The target is signal peptidase II from Cyanophyceae, possibly just one domain of it, and the binder is an antibody Fv. Every structure here is computed, and every verdict rests on prediction rather than on measured affinity.

Target: MSFFSSEKLDKIISDRRLKLEKERQLILKKTQKWLDKYASDYGIKKAYIFGSVTYPNKFHQDSDVDLAVEEINPEKHFLAISLLSTYLEREVDIIKLNQCHFANRICEKGILWMKTP

Starting design: VH: DVQLQESGPSLVKPSQTLSLTCSVTGDPSENFILSWIRKFPGNRLEYMGFVFPDDITTYNPSLKSRISITRDTSKNQYYLDLNSVTTEDTATYYCANFDGEYWGQGTLVTVSA VL: DIVLTQSPATLSVTPGNSVSLSCRASQSVKGFLHWYQQKSHESPRLLIKYASESASGIPSRFSGSGSGTDFTLSINSVETEDFGMYFCQQAKTSPWTFGGGTKLEIK

Backbone model:
């Protein structure tokens, strides 16, 4: 029977949590960078990033990234989803706030992005 | 309208690097995203990867250790490098824009000793 | 990777008749499914994007339908220039993947 010290196990767990938090922060930063550069092309002036990417303990390797927007050019909506999904290398959804049953929670808990003047 | 044209060698030896150029003409938008796709004998198509205007690249995981996609915006040229090729890399190589509206004519690259 | 299975592998048709080509995804791609035509010695040509939206300049005899895992390309009154390969392609999940193709040939 091999023995693992509790110190070695604790470090393994801590290293995994740190790696996941760094990845979460990176994906969040890339999402904001995408919005900064491309949002105007799709008619997005205000967006909320929501879901597990906004919570340190709920983000996983396969976690989606979700945006809620006030407006988006309907002719480019699918293209925006495809572009962001390819950019982040993960599944993305972009929903309209006026079509969402939980819009109040998104506005309360989500990370706001707005076009810089 | 945008026009794309692949160029490069038609024959590459195993273990070498396959290097291709995609030249883009016309009036591409500043948000032009270039992809590389290849078609194997037997009609199997494979996306290889994308390069975004901010030089972010995304690669097919099956190629990630061997592929590099780069660009030179002053020349409107995009480059594909595929390292350590084998005969299984014999294919027709295409460049295309992100949503597939514009494709180059394709260039056949044979990997053979 | 999402596998796209196209059927039939080959479809023989007399010009003037209508056909349907099938594409089935191994998991949902929602509406992110595109159709391409490729004739001999030509590059792929986008026909249908997002399951049902015609690409620019595509004749109205081409139409697409489906969502999730089951998709259909319909060609109403096939013309002689329509013979060739047809591929479906998903853009939902990286890496983007193509189906194996359906060859449309003259009967």
């Amino acid at each position: 029977m091999s023995f693992f010290s509790s110190e070695k196990l604790d470090k393994i767990i801590s290293d995994r949590r740190l790696k996941l938090e760094k990845e979460r922060q990176l994906i969040l930063k890339k999402t904001q960078k995408w919005l900064d550069k491309y949002a105007s092309d799709y008619g997005i002036k205000k967006a909320y990033i929501f879901g597990s990417v906004t919570y340190p303990n709920k983000f996983h390797q396969d976690s989606d990234v979700d945006l809620a927007v006030e407006e988006i050019n309907p002719e480019k909506h699918f293209l925006a989803i495809s572009l962001l999904s390819t950019y982040l290398e993960r599944e993305v959804d972009i929903i309209k706030l006026n079509q969402c049953h939980f819009a109040n929670r998104i506005c309360e808990k989500g990370i706001l992005w707005m076009k810089t003047p | 309208d945008v026009q794309l044209q692949e160029s490069g060698p038609s024959l590459v030896k195993p273990s070498q690097t396959l290097s291709l150029t995609c030249s883009v003409t016309g009036d591409p938008s500043e948000n032009f995203i270039l992809s590389w796709i290849r078609k194997f004998p037997g009609n199997r198509l494979e996306y290889m990867g994308f390069v975004f205007p901010d030089d972010i690249t995304t690669y097919n995981p099956s190629l990630k250790s061997r592929i590099s996609i780069t660009r030179d915006t002053s020349k409107n040229q995009y480059y594909l490098d595929l390292n350590s090729v084998t005969t299984e890399d014999t294919a027709t190589y295409y460049c295309a824009n992100f949503d597939g509206e514009y494709w180059g004519q394709g260039t056949l690259v044979t990997v053979s000793a | 990777d999402i596998v796209l299975t196209q059927s039939p592998a080959t479809l023989s048709v007399t010009p003037g008749n209508s056909v349907s080509l099938s594409c089935r995804a191994s998991q949902s791609v929602k509406g992110f499914l595109h159709w391409y035509q490729q004739k001999s010695h030509e590059s792929p040509r986008l026909l249908i994007k997002y399951a049902s939206e015609s690409a620019s300049g595509i004749p109205s005899r081409f139409s697409g339908s489906g969502s999730g895992t089951d998709f259909t390309l319909s060609i109403n009154s096939v013309e002689t220039e329509d013979f060739g390969m047809y591929f479906c392609q998903q853009a939902k999940t990286s890496p983007w993947t193509f189906g194996g193709g359906t060859k449309l040939e003259i009967k």

Binder residues carry H: for the heavy chain or L: for the light, numbered sequentially along each. Residues without a prefix belong to the target.

The Fv sits mainly against the helix running from F78 to Y87. The heavy chain covers L79, L83, T86 and Y87 with hydrophobic side chains and reaches K33, Y38 and D41 on a second helical stretch. The light chain meets F78, I81 and the loop residue E91. This is our first working design.

What does H:I56->V/L:A91->S do? H:I56, in CDR-H2, rests against Y87, while L:A91, in CDR-L3, only grazes S82.

Result: The pair is predicted to be tolerated, and the working design stays. Valine still reaches Y87, and serine hydrogen-bonds to S82 through both backbone and side chain, with no clear net benefit.

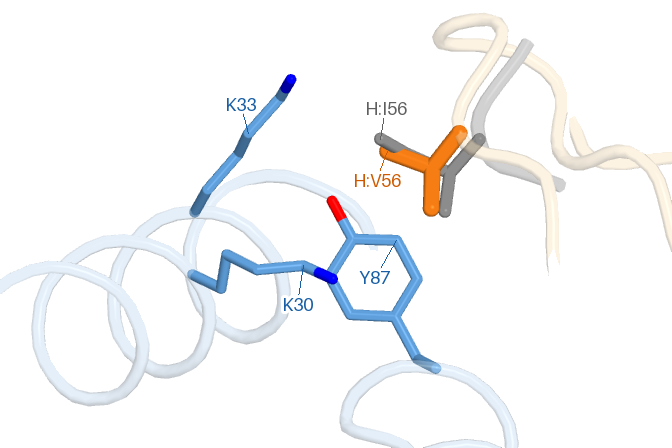
H:I56->V near K30, K33 and Y87, with the old side chain gray, the new one orange and target residues blue. Dashes in these pictures mark polar contacts in a single prediction; the text follows the consensus of the predictions, so the two can differ.

How about H:I56->F/H:T58->I? These CDR-H2 residues lie against Y87 and E89, respectively.

Result: A large predicted loss, with no reliable placement of the Fv. Two larger side chains may crowd this edge, but we cannot apportion the blame.

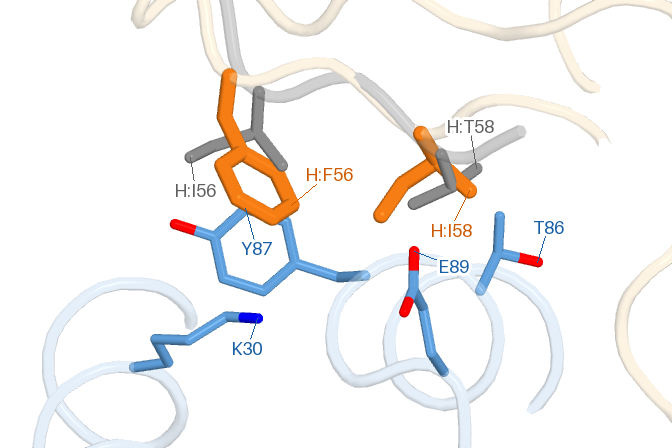
H:I56->F/H:T58->I with K30, T86, Y87 and E89.

What if H:T58->V comes alone, replacing the hydroxyl of the threonine beside E89 with a methyl?

Result: It is predicted to be harmless, but brings no gain and is not kept. Valine touches T86 as well as E89, suggesting that the hydroxyl is dispensable when the shape is preserved.

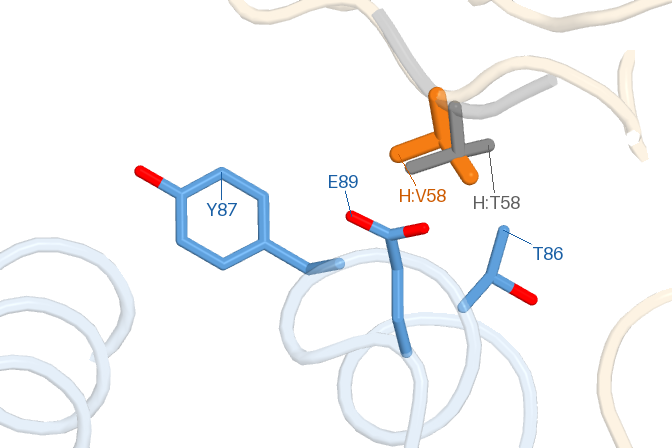
H:T58->V with T86, Y87 and E89.

Where does L:F32->V lead? This CDR-L1 ring lies against both F78 and I81.

Result: The variant ranks higher and becomes the working design. Valine keeps only F78, but L:K92 now meets I81, L:K30 forms a salt bridge with D93, and H:T58 reaches Y87. L:Y50 loses its hydrogen bond to the L79 backbone. The smaller side chain probably lets neighboring loops settle closer.

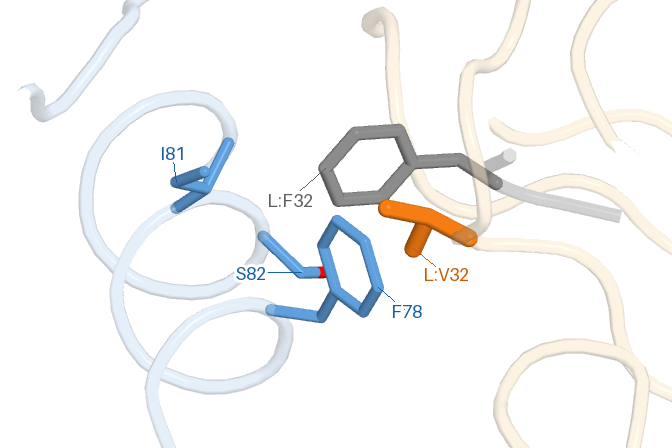
L:F32->V with F78, I81 and S82.

What happens with H:P53->E/L:V32->A? H:P53, in CDR-H2, brushes K37 and Y38, and L:V32 contacts F78.

Result: This is predicted to diminish binding sharply, and no dependable complex emerges. Replacing proline may loosen the loop, and alanine may be too short for F78; either could be responsible.

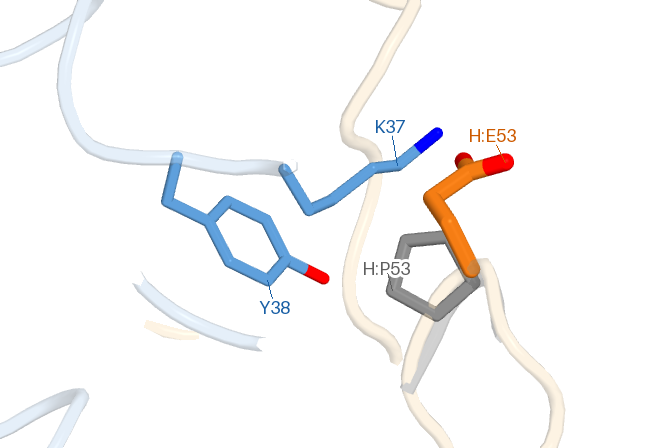
H:P53->E with K37 and Y38.

How does L:V32->F/L:A91->S compare? In the working design, the valine touches F78 and the alanine's backbone hydrogen-bonds to S82.

Result: It ranks lower. The ring regains I81 and serine bonds to S82, but the L:K30 bridge to D93 disappears, as do the contacts of L:K92 with I81 and S85. This fits the idea that the ring holds its neighbors away.

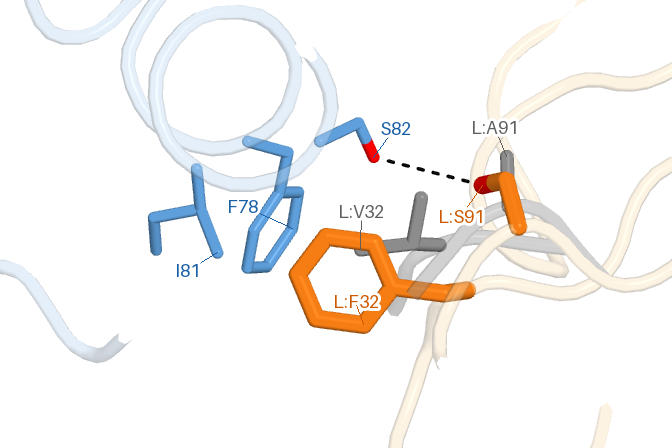
L:V32->F/L:A91->S with F78, I81 and S82.

What of H:F50->W/H:F98->Y? H:F50, in CDR-H2, touches T86, and H:F98, in CDR-H3, spans L79, S82, L83 and T86.

Result: Together they are predicted to be harmful. Both rings keep those contacts, tyrosine adds hydrogen bonds to S82, L83 and T86, and H:D54 gains one to Y38. Yet H:N31 leaves Y38 and H:F52 leaves L83, so the extra bulk may cost more in fit than the bonds repay.

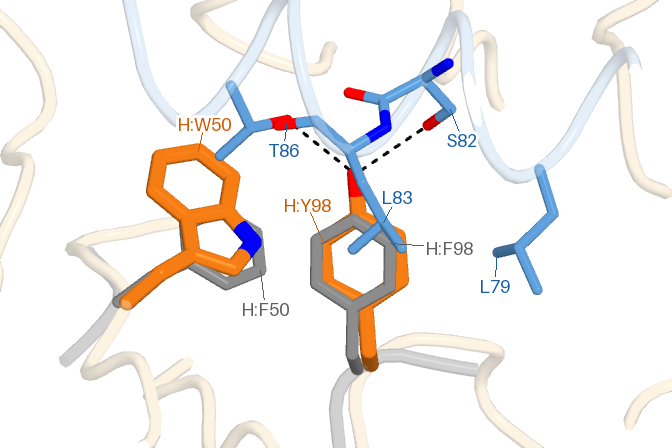
H:F50->W/H:F98->Y with L79, S82, L83 and T86.

What does H:I56->F do by itself, where isoleucine lies against Y87?

Result: A predicted loss. Phenylalanine touches K30 and Y87, and H:T58 hydrogen-bonds to E89, but H:I33 loses L83 and H:D54 no longer nestles against K33 and Y87. The ring seems to displace its neighbors, whereas the smaller valine was accommodated.

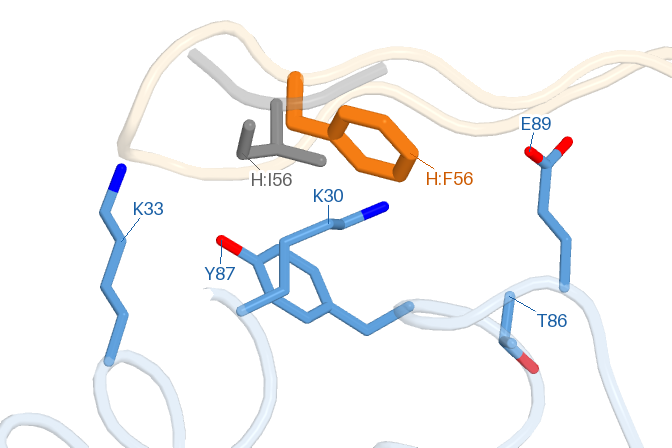
H:I56->F with K30, K33, T86, Y87 and E89.

How does H:F50->R/L:Y50->T fare? The phenylalanine meets T86, and the CDR-L2 tyrosine covers F78 and L79.

Result: The ranking hardly moves, and the working design stands. Both replacements keep the same partners, suggesting that neither site strictly needs a ring. H:T58 loses Y87, H:F98 loses L79, and L:E53 comes near the like-charged E75, without an evident net cost.

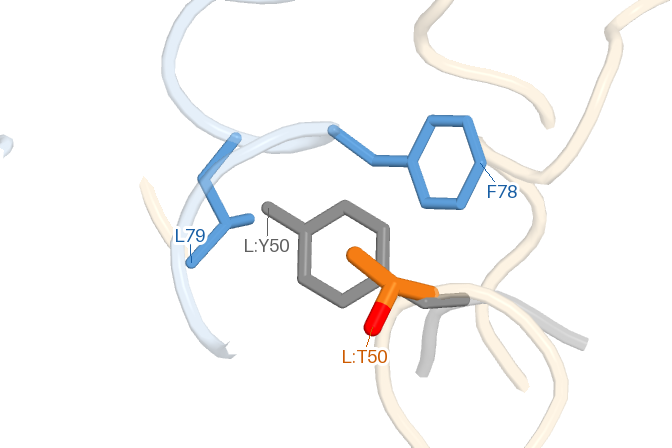
L:Y50->T with F78 and L79.

What follows from H:Y59->S/L:V32->A? H:Y59, in CDR-H2, hydrogen-bonds to E89 through its backbone, while L:V32 leans on F78.

Result: The pair is predicted to be severely damaging. Serine only skims E89, and alanine gives up F78 for a faint touch on S82. Both variants with this alanine fall steeply, hinting that it is too small, though it is never tested alone.

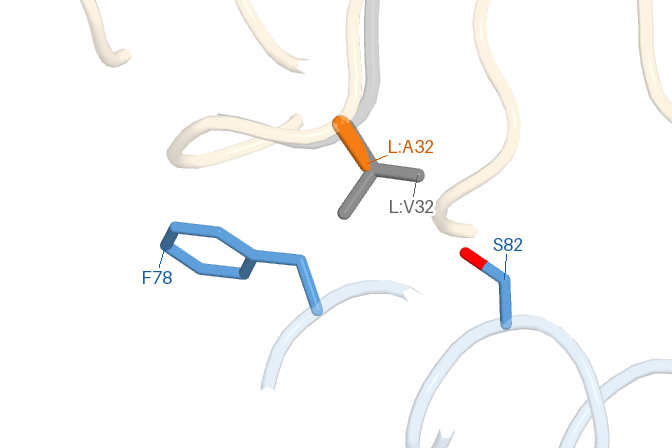
L:V32->A with F78 and S82.

And H:I56->F/L:A91->P? The isoleucine contacts Y87, and the alanine makes a backbone hydrogen bond to S82.

Result: This ranks far lower. Phenylalanine again touches K30 and Y87, H:T58 trades Y87 for a hydrogen bond to E89, and proline retains the S82 bond. The drop exceeds that of H:I56->F alone, so proline probably adds a cost, perhaps loop strain, that the contacts do not reveal.

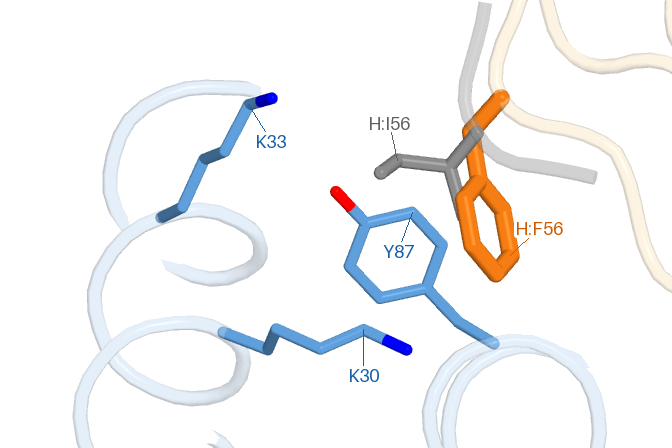
H:I56->F with K30, K33 and Y87.

What becomes of the interface with H:F52->S? This CDR-H2 ring lies across L83, T86 and Y87.

Result: Predicted binding falls steeply, and the Fv has no trustworthy position on the target. This single substitution points to the ring as an anchor, covering a largely nonpolar patch that a small polar side chain cannot.

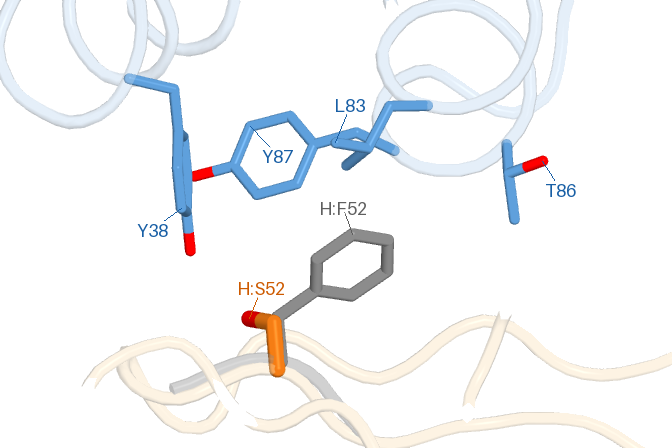
H:F52->S laid onto the working design's pose, with Y38, L83, T86 and Y87.

What does L:A91->S/L:T93->L bring to CDR-L3? The alanine's backbone bonds to S82, while the threonine touches E91 and hydrogen-bonds to it.

Result: A predicted gain, and both substitutions enter the working design. Serine adds a side-chain bond to S82, leucine lies along R90 and E91, and L:W96 settles against T86. Charged residues have nonpolar stems, which may suit leucine. Serine brought no gain in its earlier pairings, but neither substitution is isolated here.

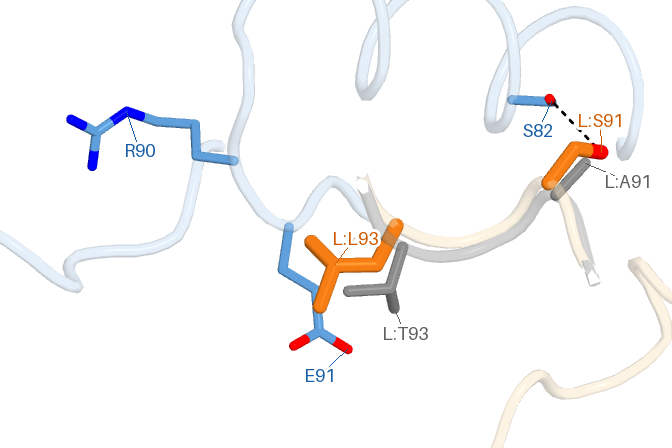
L:A91->S/L:T93->L with S82, R90 and E91.

How do we expect H:N31->K/L:S94->T to behave? H:N31, in CDR-H1, touches Y38 and hydrogen-bonds to D41; L:S94, in CDR-L3, just reaches T86.

Result: The pair is predicted to boost binding and is carried forward. Lysine keeps Y38 and forms a salt bridge with D41, while threonine makes fuller contact with T86. Charge pairing and the added methyl may both contribute.

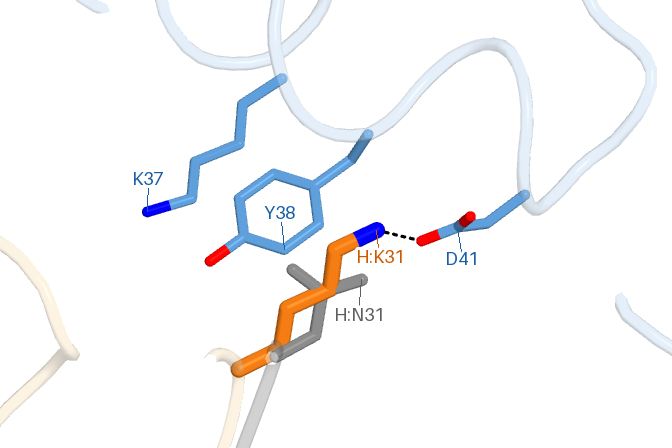
H:N31->K with K37, Y38 and D41.

What about L:S91->M? The serine holds S82 through both backbone and side-chain hydrogen bonds.

Result: The variant ranks lower. Methionine keeps the backbone bond and presses against S82, which H:F98 also contacts, but the hydroxyl bond is gone. Since alanine also serves here, bulk may matter as much as the missing bond.

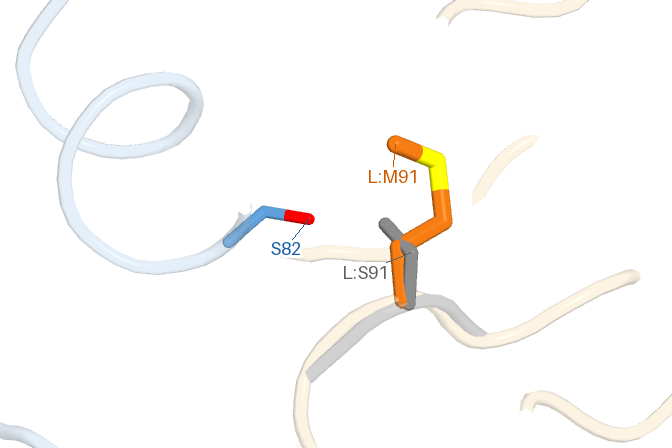
L:S91->M with S82.

Where does L:G31->L/L:W96->L leave us? The CDR-L1 glycine lightly brushes F78, and the CDR-L3 tryptophan rests on T86 and hydrogen-bonds to it.

Result: The predicted loss is large. L:L31 gains contact with F78 and H:F98 with S82, but L:L96 scarcely reaches T86. Losing the indole is a plausible cause, although replacing glycine could also strain CDR-L1.

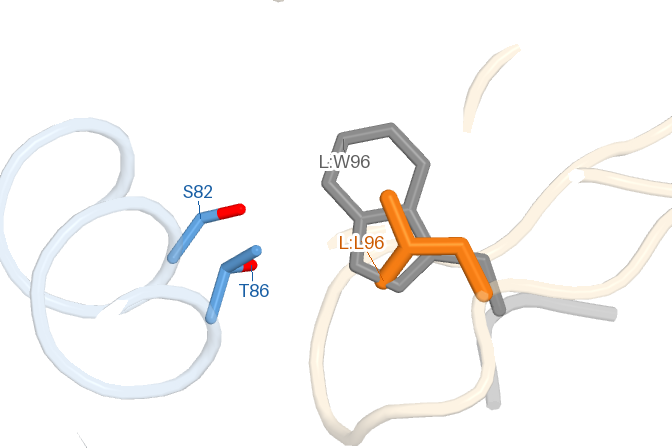
L:W96->L with S82 and T86.

The best design overall carries H:N31->K/L:F32->V/L:A91->S/L:T93->L/L:S94->T. It ranks far higher than the start, and its interface is modelled with confidence.

Final design: VH: DVQLQESGPSLVKPSQTLSLTCSVTGDPSEKFILSWIRKFPGNRLEYMGFVFPDDITTYNPSLKSRISITRDTSKNQYYLDLNSVTTEDTATYYCANFDGEYWGQGTLVTVSA VL: DIVLTQSPATLSVTPGNSVSLSCRASQSVKGVLHWYQQKSHESPRLLIKYASESASGIPSRFSGSGSGTDFTLSINSVETEDFGMYFCQQSKLTPWTFGGGTKLEIK

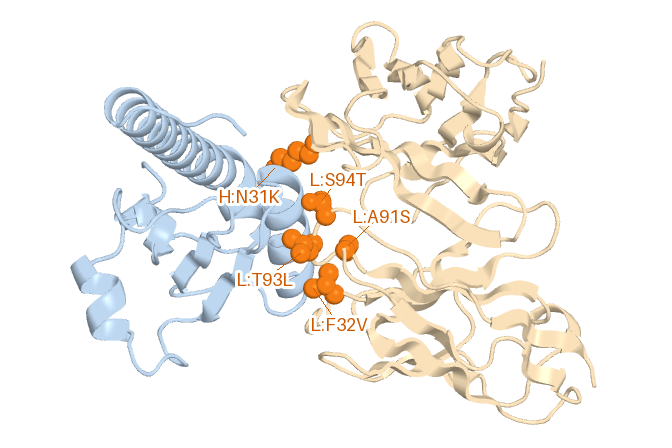
The whole final complex, with the target pale blue, the binder pale orange and side chains that differ from the start as orange spheres.

So what does this target want? The predictions favor close, largely hydrophobic coverage of the helix from F78 to Y87. The clearest case is the ring of H:F52 over T86 and Y87, supported by H:F98 and L:W96, though those two are changed only in pairs. They favor medium, branched side chains at L:V32 against F78 and H:I56 against Y87, and a small residue at L:S91 facing S82.

Around that core, the favored design places H:K31 opposite D41, L:K30 opposite D93 and L:K92 opposite E91, with L:L93 along R90 and E91 and L:T94 on T86. H:F50 and L:Y50 appear more forgiving, and H:T58 accepts valine.

The predictions argue against phenylalanine at H:56 or L:32, serine at H:52, methionine at L:91 and enlarging H:F50 and H:F98 together. Less certainly, they disfavor alanine at L:32 and proline at L:91. A new contact can come at the expense of a neighbor's, so judge each substitution by the whole interface.